# Minibinder substitutions against an ArnR1-like protein

The target is an ArnR1-like winged helix-turn-helix domain-containing protein from the TACK group.

Target sequence: MNEESKIRRLLIALAGASGPVTVDYILLHSKLDNPQEFLEILEKRGLVKKIICSEWSPCMNPRYQLTSVEKVYEILAGNLSIKDLEKQSQV

Starting binder sequence: MNLSDFTPEEFEELFTEPEDKKFYRRFWKRLLKRIKKKFPDLSREEIIKFAFNNFFNPWSFSPEIYDIFLEISQEVDDELDEEEKNQ

Structure prediction before any mutation:
């Protein structure tokens, strides 16, 4: 399984979720052994945000959510490259 | 656009790898069958909506739902592994 296919699984798992998800949810829905590396890549590309809970806003474990489901669907359709998103953020 | 607007067939087609397509085709078949058994009066569209609202919704994702999802996932993995051995 190449990295593109693993990232695709991860994006589909996140796109199917109606809200922020735990790593356990991601493991189950993406079938990835170690999604953390890909989550970091996606976070750097601005596709995923990490939500860390605090005493005043409690939740279980760090959660992850897509910043834009629309962009993910364009990536899945082949109309947008993840590499191009990093360049856009530097403008 | 929302993934819950997809049919199981459209969901399957989101994946490019044949092994992923096989997995999710069978996963959805088993999931819909389980929901139909529990709620026999639901239509196919209602069952698909139930699946997205409960099995793909992190706020409704209880330990019971997690266990069912994992069980179906394992059943499909076992089925595909057995077929590979018979080739």
């Amino acid at each position: 399984m190449n990295e593109e296919s693993k990232i695709r699984r991860l994006l589909i798992a996140l796109a199917g979720a109606s809200g922020p998800v735990t790593v356990d949810y991601i493991l189950l829905h993406s079938k990835l052994d170690n999604p953390q590396e890909f989550l970091e890549i996606l976070e750097k590309r601005g596709l995923v945000k990490k939500i860390i809970c605090s005493e005043w806003s409690p939740c279980m474990n760090p959660r992850y959510q897509l910043t834009s489901v629309e962009k993910v669907y364009e990536i899945l359709a082949g109309n947008l490259s993840i590499k191009d998103l990093e360049k856009q953020s530097q403008v | 656009m929302n993934l819950s607007d997809f049919t199981p067939e459209e969901f399957e087609e989101l994946f490019t790898e044949p092994e992923d397509k096989k997995f999710y085709r069978r996963f959805w078949k088993r999931l819909l069958k389980r929901i139909k058994k529990k709620f026999p009066d639901l239509s196919r569209e209602e069952i698909i909506k139930f699946a997205f609202n409960n099995f793909f919704n992190p706020w409704s994702f209880s330990p019971e739902i997690y266990d069912i999802f994992l069980e179906i996932s394992q059943e499909v993995d076992d089925e595909l592994d057995e077929e590979e051995k018979n080739q």

All structures and binding outcomes here are computed predictions, not measurements.

## Step 1: F11I+N57M

In the starting binder, our first parent sequence, F11 in helix 1 rests against target I12, and loop residue N57 hydrogen-bonds to target S18. After F11I+N57M, the interface is predicted to be far less stable.

No reliable bound arrangement emerges, so there are no new contacts to inspect. Isoleucine has less reach than phenylalanine, and methionine lacks asparagine's hydrogen-bonding amide. Either loss could be responsible, and neither substitution is kept.

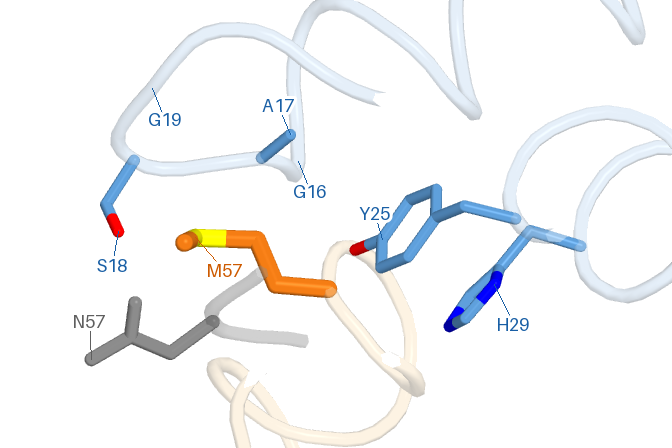
Binder N57M, overlaid on the parent pose near target S18, Y25 and H29, with the old side chain gray, the new one orange and target residues blue. Only one of the repeated predictions is pictured each time, with dashes for its possible hydrogen bonds; the text counts only contacts that most of the models share.

## Step 2: D77L

Binder D77, in helix 4, forms a salt bridge with target K31. Carrying D77L, the binder is expected to interact far more weakly than the parent sequence.

The variant cannot be placed with confidence. Leucine is branched like aspartate but uncharged, which suggests that the negative charge matters here. D77 stays.

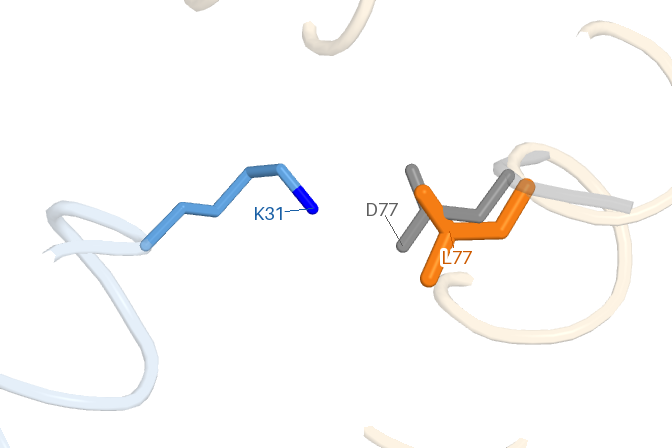
Binder D77L, overlaid on the parent pose beside target K31.

## Step 3: M1Y+P58Y

Binder M1 touches target Y73, while binder P58 lies in a loop against target A17, G19, V21 and Y25. M1Y+P58Y is predicted to impair binding and is set aside.

How this variant docks is uncertain. Tyrosine may be too bulky for the proline's site, or may loosen the loop, but the substitution at position 1 could also contribute.

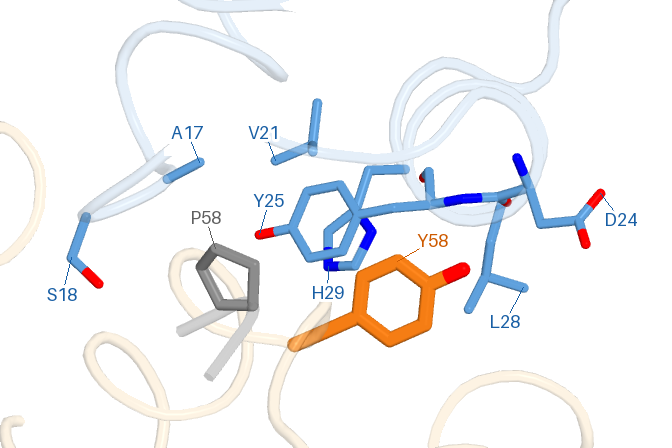
Binder P58Y, overlaid on the parent pose near target A17, V21 and Y25.

## Step 4: F15Y+N57G

Both binder positions lie in loops: F15 contacts target R9 and I12, and N57 hydrogen-bonds to target S18. The F15Y+N57G mutant is expected to bind less avidly than the parent sequence.

Its contacts are unresolved. Tyrosine may bring a hydroxyl into nonpolar surroundings, while glycine removes the amide and adds flexibility. The pair is dropped.

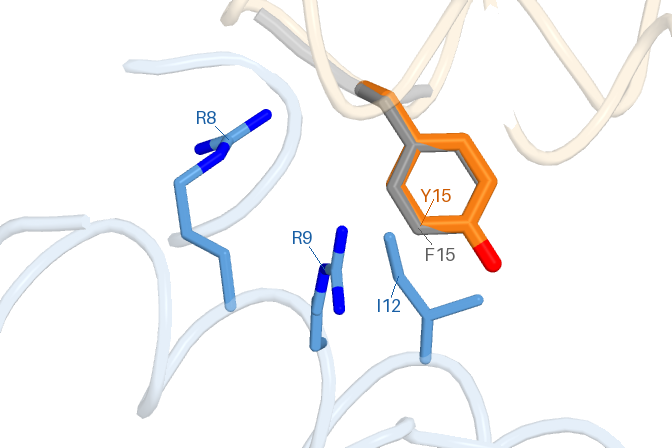
Binder F15Y with target R8, R9 and I12.

## Step 5: D20L+Y24H

In binder helix 2, D20 pairs with target R9, and Y24 hydrogen-bonds to the backbone of target H29. The D20L+Y24H variant is predicted to associate far less readily than the parent sequence, which stands.

There is no dependable complex to read. Leucine cannot form a salt bridge, and the shorter histidine may fall short of the target backbone, so both polar links could be at risk.

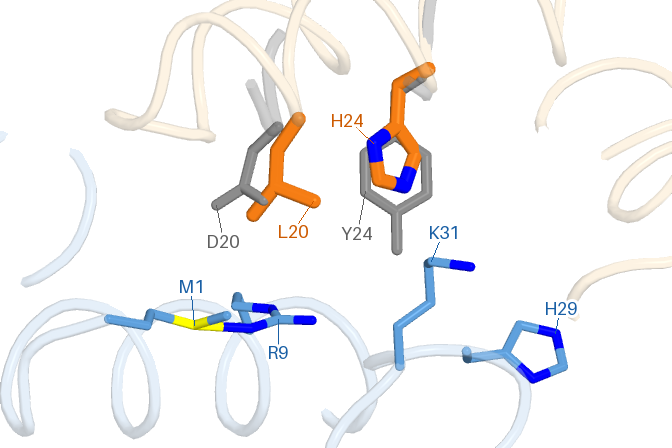
Binder D20L+Y24H with target R9, H29 and K31.

## Step 6: L14Y+Y24D

Binder L14, in helix 1, touches target I12 and makes a backbone hydrogen bond to target R8. Binder Y24 reaches the backbone of target H29. Versus the parent sequence, L14Y+Y24D is computed to bind far worse and is discarded.

With the docking unsettled, we can only infer why. Tyrosine might crowd position 14, while aspartate lacks both the reach and the hydrogen-bond donor of Y24.

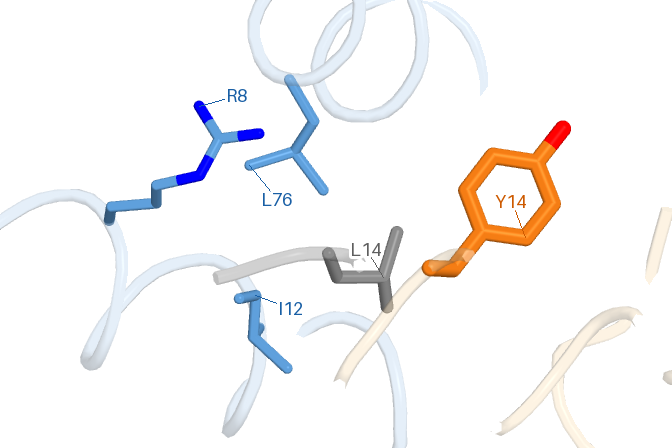
Binder L14Y, overlaid on the parent pose near target R8, I12 and L76.

## Step 7: T16V+W59D

In the binder's loops, T16 leans on target R8, and W59 lies against target P20 and R63. The modelled interface after T16V+W59D is much less stable, so the parent sequence continues.

No trustworthy pose results. Valine roughly preserves threonine's shape, whereas aspartate replaces a broad ring with a small charged group. That makes W59D the likelier cause, although it is not tested alone.

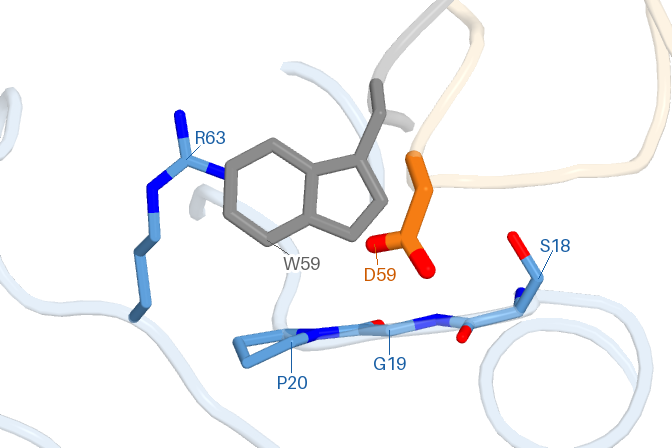
Binder W59D, overlaid on the parent pose near target P20 and R63.

## Step 8: F56L+Y66R

Binder F56, in helix 3, touches target H29 and hydrogen-bonds through its backbone to target Y25. Binder Y66, in helix 4, contacts target L28. With F56L+Y66R, the predicted interaction is weaker than that of the parent sequence.

The bound geometry is unclear. Both substitutions remove aromatic rings, and arginine may put a charge beside the target's leucine. Neither is carried forward.

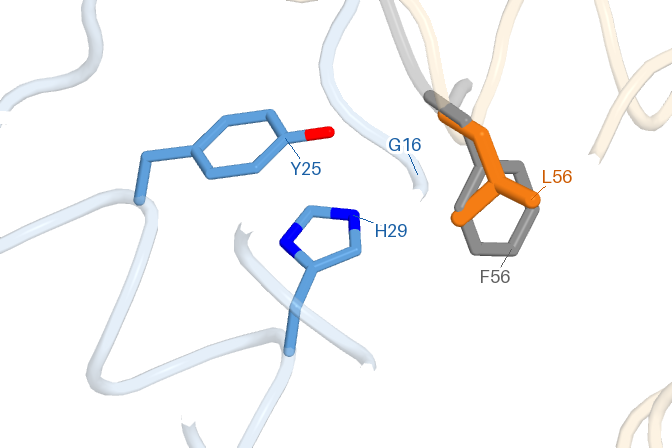
Binder F56L with target G16, Y25 and H29.

## Step 9: F69Y

Binder F69, in helix 4, sits against target L28 and H29. F69Y is predicted to improve binding and joins the parent sequence.

Y69 touches the same residues, while binder P58 loses contact with target Y25. The retained ring presumably preserves the packing, and the hydroxyl may suit a partly exposed site. No new hydrogen bond to the target appears, however, and the contacts do not explain the gain.

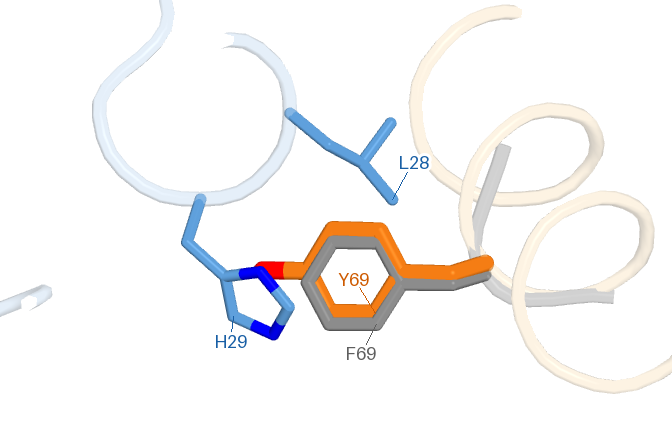
Binder F69Y with target L28 and H29.

## Step 10: D77G

Binder D77 still pairs with target K31 in the new parent sequence. The D77G mutant is expected to bind far less avidly and is not kept.

It finds no convincing placement. Glycine can destabilize a helix, but helix-friendly leucine also fares badly here, so the lost carboxylate is the simplest explanation for both.

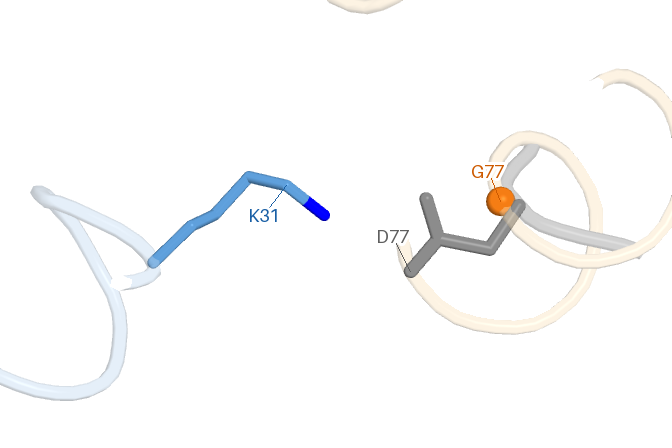
Binder D77G, overlaid on the parent pose beside target K31.

## Step 11: F56Y+F61Y

Binder F56 contacts target Y25 and H29, and binder loop residue F61 lies against target Y25, L28 and H29. The F56Y+F61Y variant is predicted to associate about as readily as the parent sequence, which is retained.

Y56 touches target G16 and H29 and forms a backbone-to-backbone hydrogen bond with target S18. Y61 remains against target Y25 and L28 and hydrogen-bonds to H29. Keeping both rings may explain the tolerance. Notice that new hydrogen bonds need not bring a net gain.

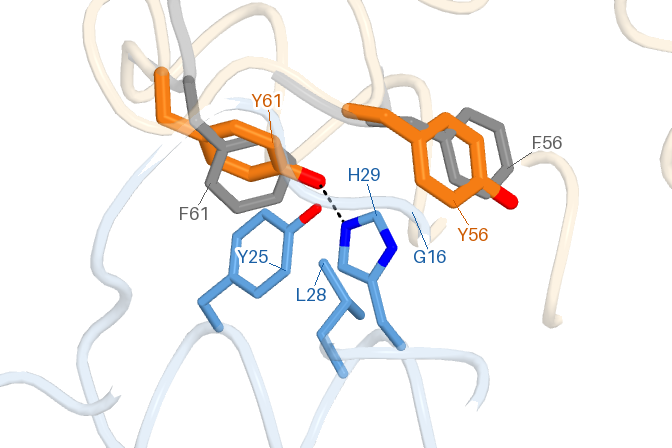
Binder F56Y+F61Y with target G16, Y25, L28 and H29.

## Step 12: F61H

Binder F61, which meets target Y25, L28 and H29, now becomes histidine. Versus the parent sequence, F61H is computed to bind much worse, so F61 stays.

No contacts can be reliably assigned. Given that tyrosine is tolerated in step 11, the site seems to favor a large, mostly nonpolar ring, and histidine may be too small and polar.

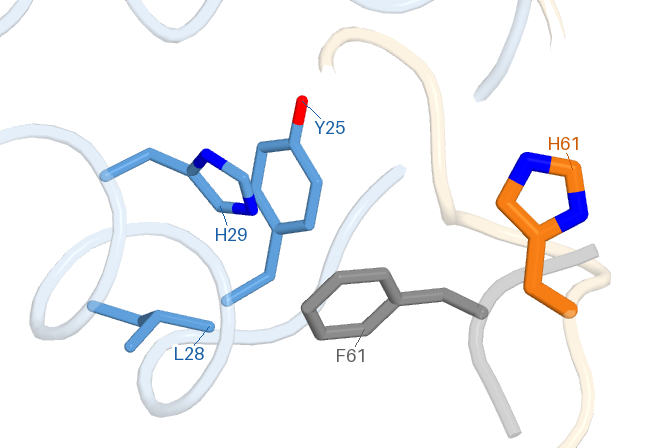
Binder F61H with target Y25, L28 and H29.

## Step 13: F56S+L70Q

Binder F56 meets target Y25 and H29, while binder L70, in helix 4, rests on target L28. After F56S+L70Q, the interface is predicted to be far less stable, and the pair is dropped.

The binder has no well-defined position on the target. Both substitutions exchange hydrophobic side chains for polar ones, plausibly sacrificing packing, but their effects cannot be separated.

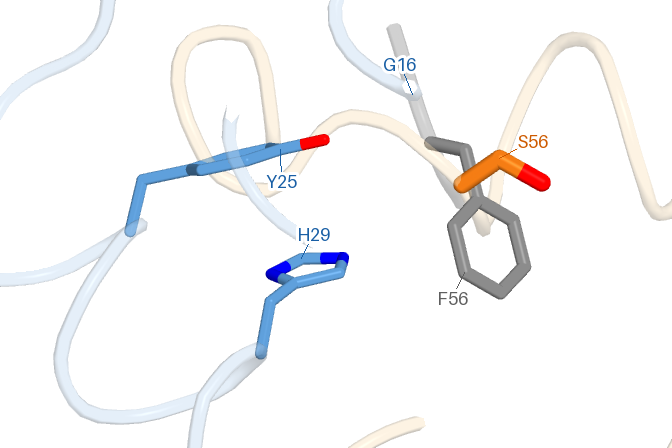
Binder F56S, overlaid on the parent pose near target G16, Y25 and H29.

## Step 14: E17Y+Y66F

Binder loop residue E17 touches and hydrogen-bonds to target S5, and binder Y66 contacts target L28. Carrying E17Y+Y66F, the binder is predicted to interact far more strongly. Both substitutions join F69Y in the parent sequence.

The binder shifts on the target. Y17 now lies against target R8 and G78, while F66 stays on L28. Binder F15 gains target L76, and binder T16 touches target A77 and makes a backbone-to-backbone hydrogen bond with L76. In exchange, binder L14 loses target R8 and I12, and binder L3 loses its backbone hydrogen bond to target Y73.

The gains cluster around position 17, suggesting that tyrosine helps seat this loop on a new patch. Still, neither substitution is tested alone, so the credit belongs to the pair.

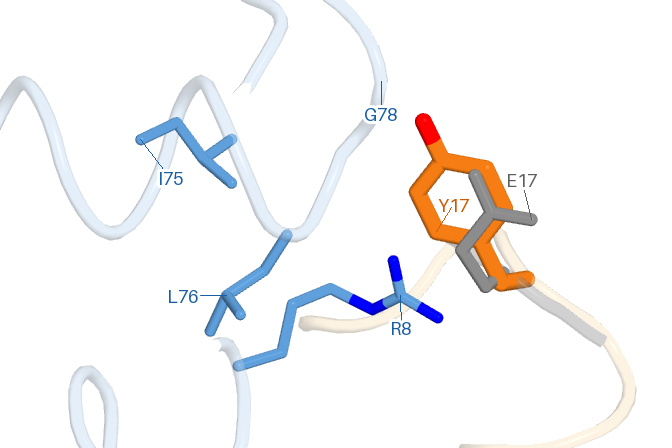
Binder E17Y near target R8, L76 and G78, with the previous binder overlaid on the new pose.

## Step 15: D20Y+D77W

In the shifted pose, binder D20 forms a salt bridge with target R8, and binder D77 pairs with target R9 and K31. The D20Y+D77W mutant is expected to bind far less avidly than the parent sequence and is discarded.

No credible docking emerges. Bulky neutral rings probably suit this positively charged surface poorly, in line with the earlier variants lacking either aspartate.

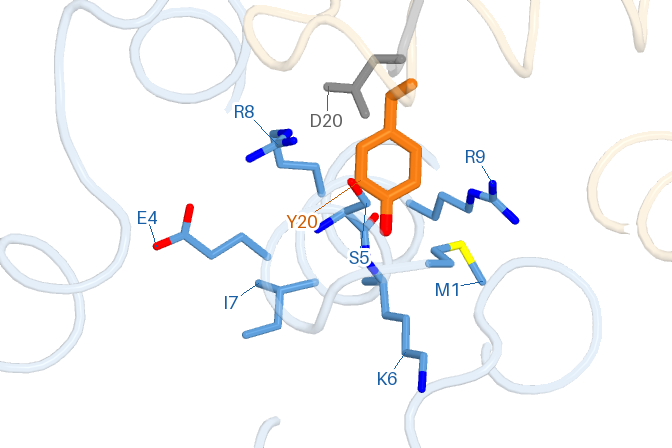
Binder D20Y, overlaid on the parent pose near target S5, R8 and R9.

## Step 16: F56L

Binder F56 now rests on target G16. The F56L variant is predicted to associate much less readily than the parent sequence, so F56 remains.

L56 only grazes target I12, G16, A17 and Y25. Binder L3 trades target I12 for A15, binder Y69 trades target L28 for H29, and binder F55 loses its packing against H29. Glycine leaves the target backbone exposed, and a flat ring probably covers it better than branched leucine does.

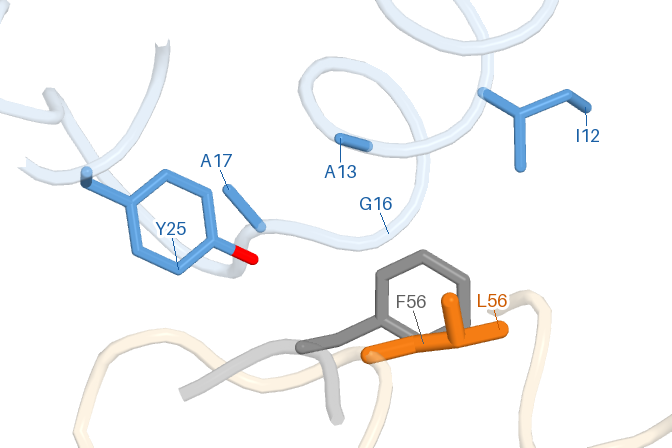
Binder F56L with target I12, G16, A17 and Y25.

## Step 17: F11L

Binder F11 still contacts target I12. Versus the parent sequence, F11L is computed to bind far worse and is not adopted.

L11 makes no consistent contact with the target. Binder Y17 loses target G78, and binder F55 no longer packs against target H29. New contacts from binder M1, L3 and Y24, to target Y73, A15 and I12 respectively, apparently do not compensate. Leucine seems too short here, as isoleucine may be in step 1.

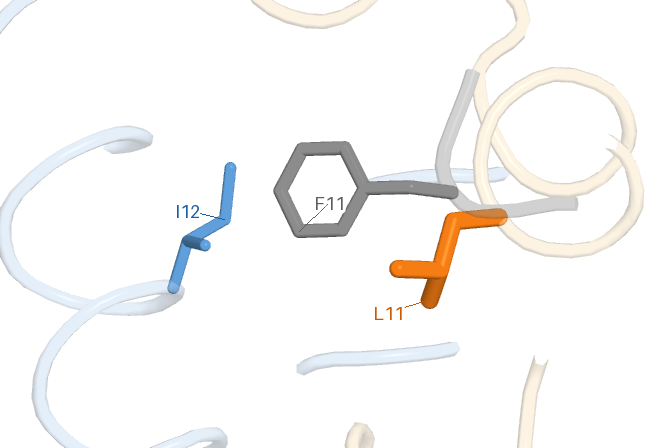
Binder F11L with target I12.

## The resulting design

The best design carries E17Y+Y66F+F69Y. It is predicted to bind far better than the start, with a confidently modelled interface.

Final binder sequence: MNLSDFTPEEFEELFTYPEDKKFYRRFWKRLLKRIKKKFPDLSREEIIKFAFNNFFNPWSFSPEIFDIYLEISQEVDDELDEEEKNQ

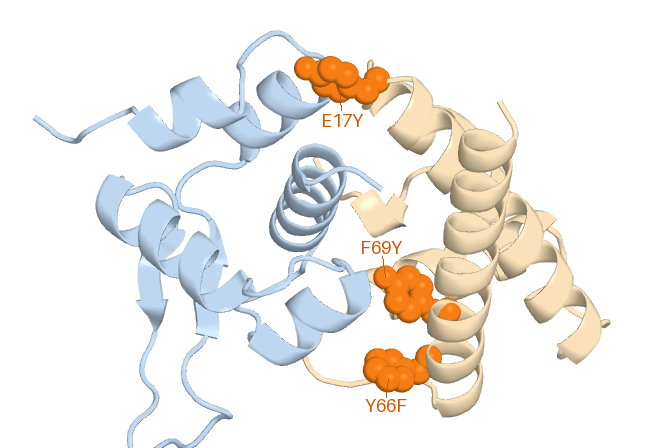
The whole complex, with the target pale blue, the binder pale orange and the E17Y+Y66F+F69Y side chains as orange spheres.

## What this target wants from a binder

The predictions favor hydrophobic cover for two target patches. Binder L3, F11, F15 and F56 cover the area around target I12 and G16, with the clearest case for aromatic rings at 11 and 56. Binder F66, Y69 and L70 gather around target L28, with tyrosine preferred over phenylalanine at 69.

They also favor acidic side chains at binder 20 and 77, facing target R8, R9 and K31, although only 77 is tested alone. Tyrosine at 17, introduced together with F66, accompanies a favorable fit of its loop against target L76, A77 and G78.

The substitutions to avoid are those that remove these charges or shrink the rings at 11 and 56, even to leucine. Histidine at 61 is also disfavored in the earlier pose, though that position is not among the final contacts.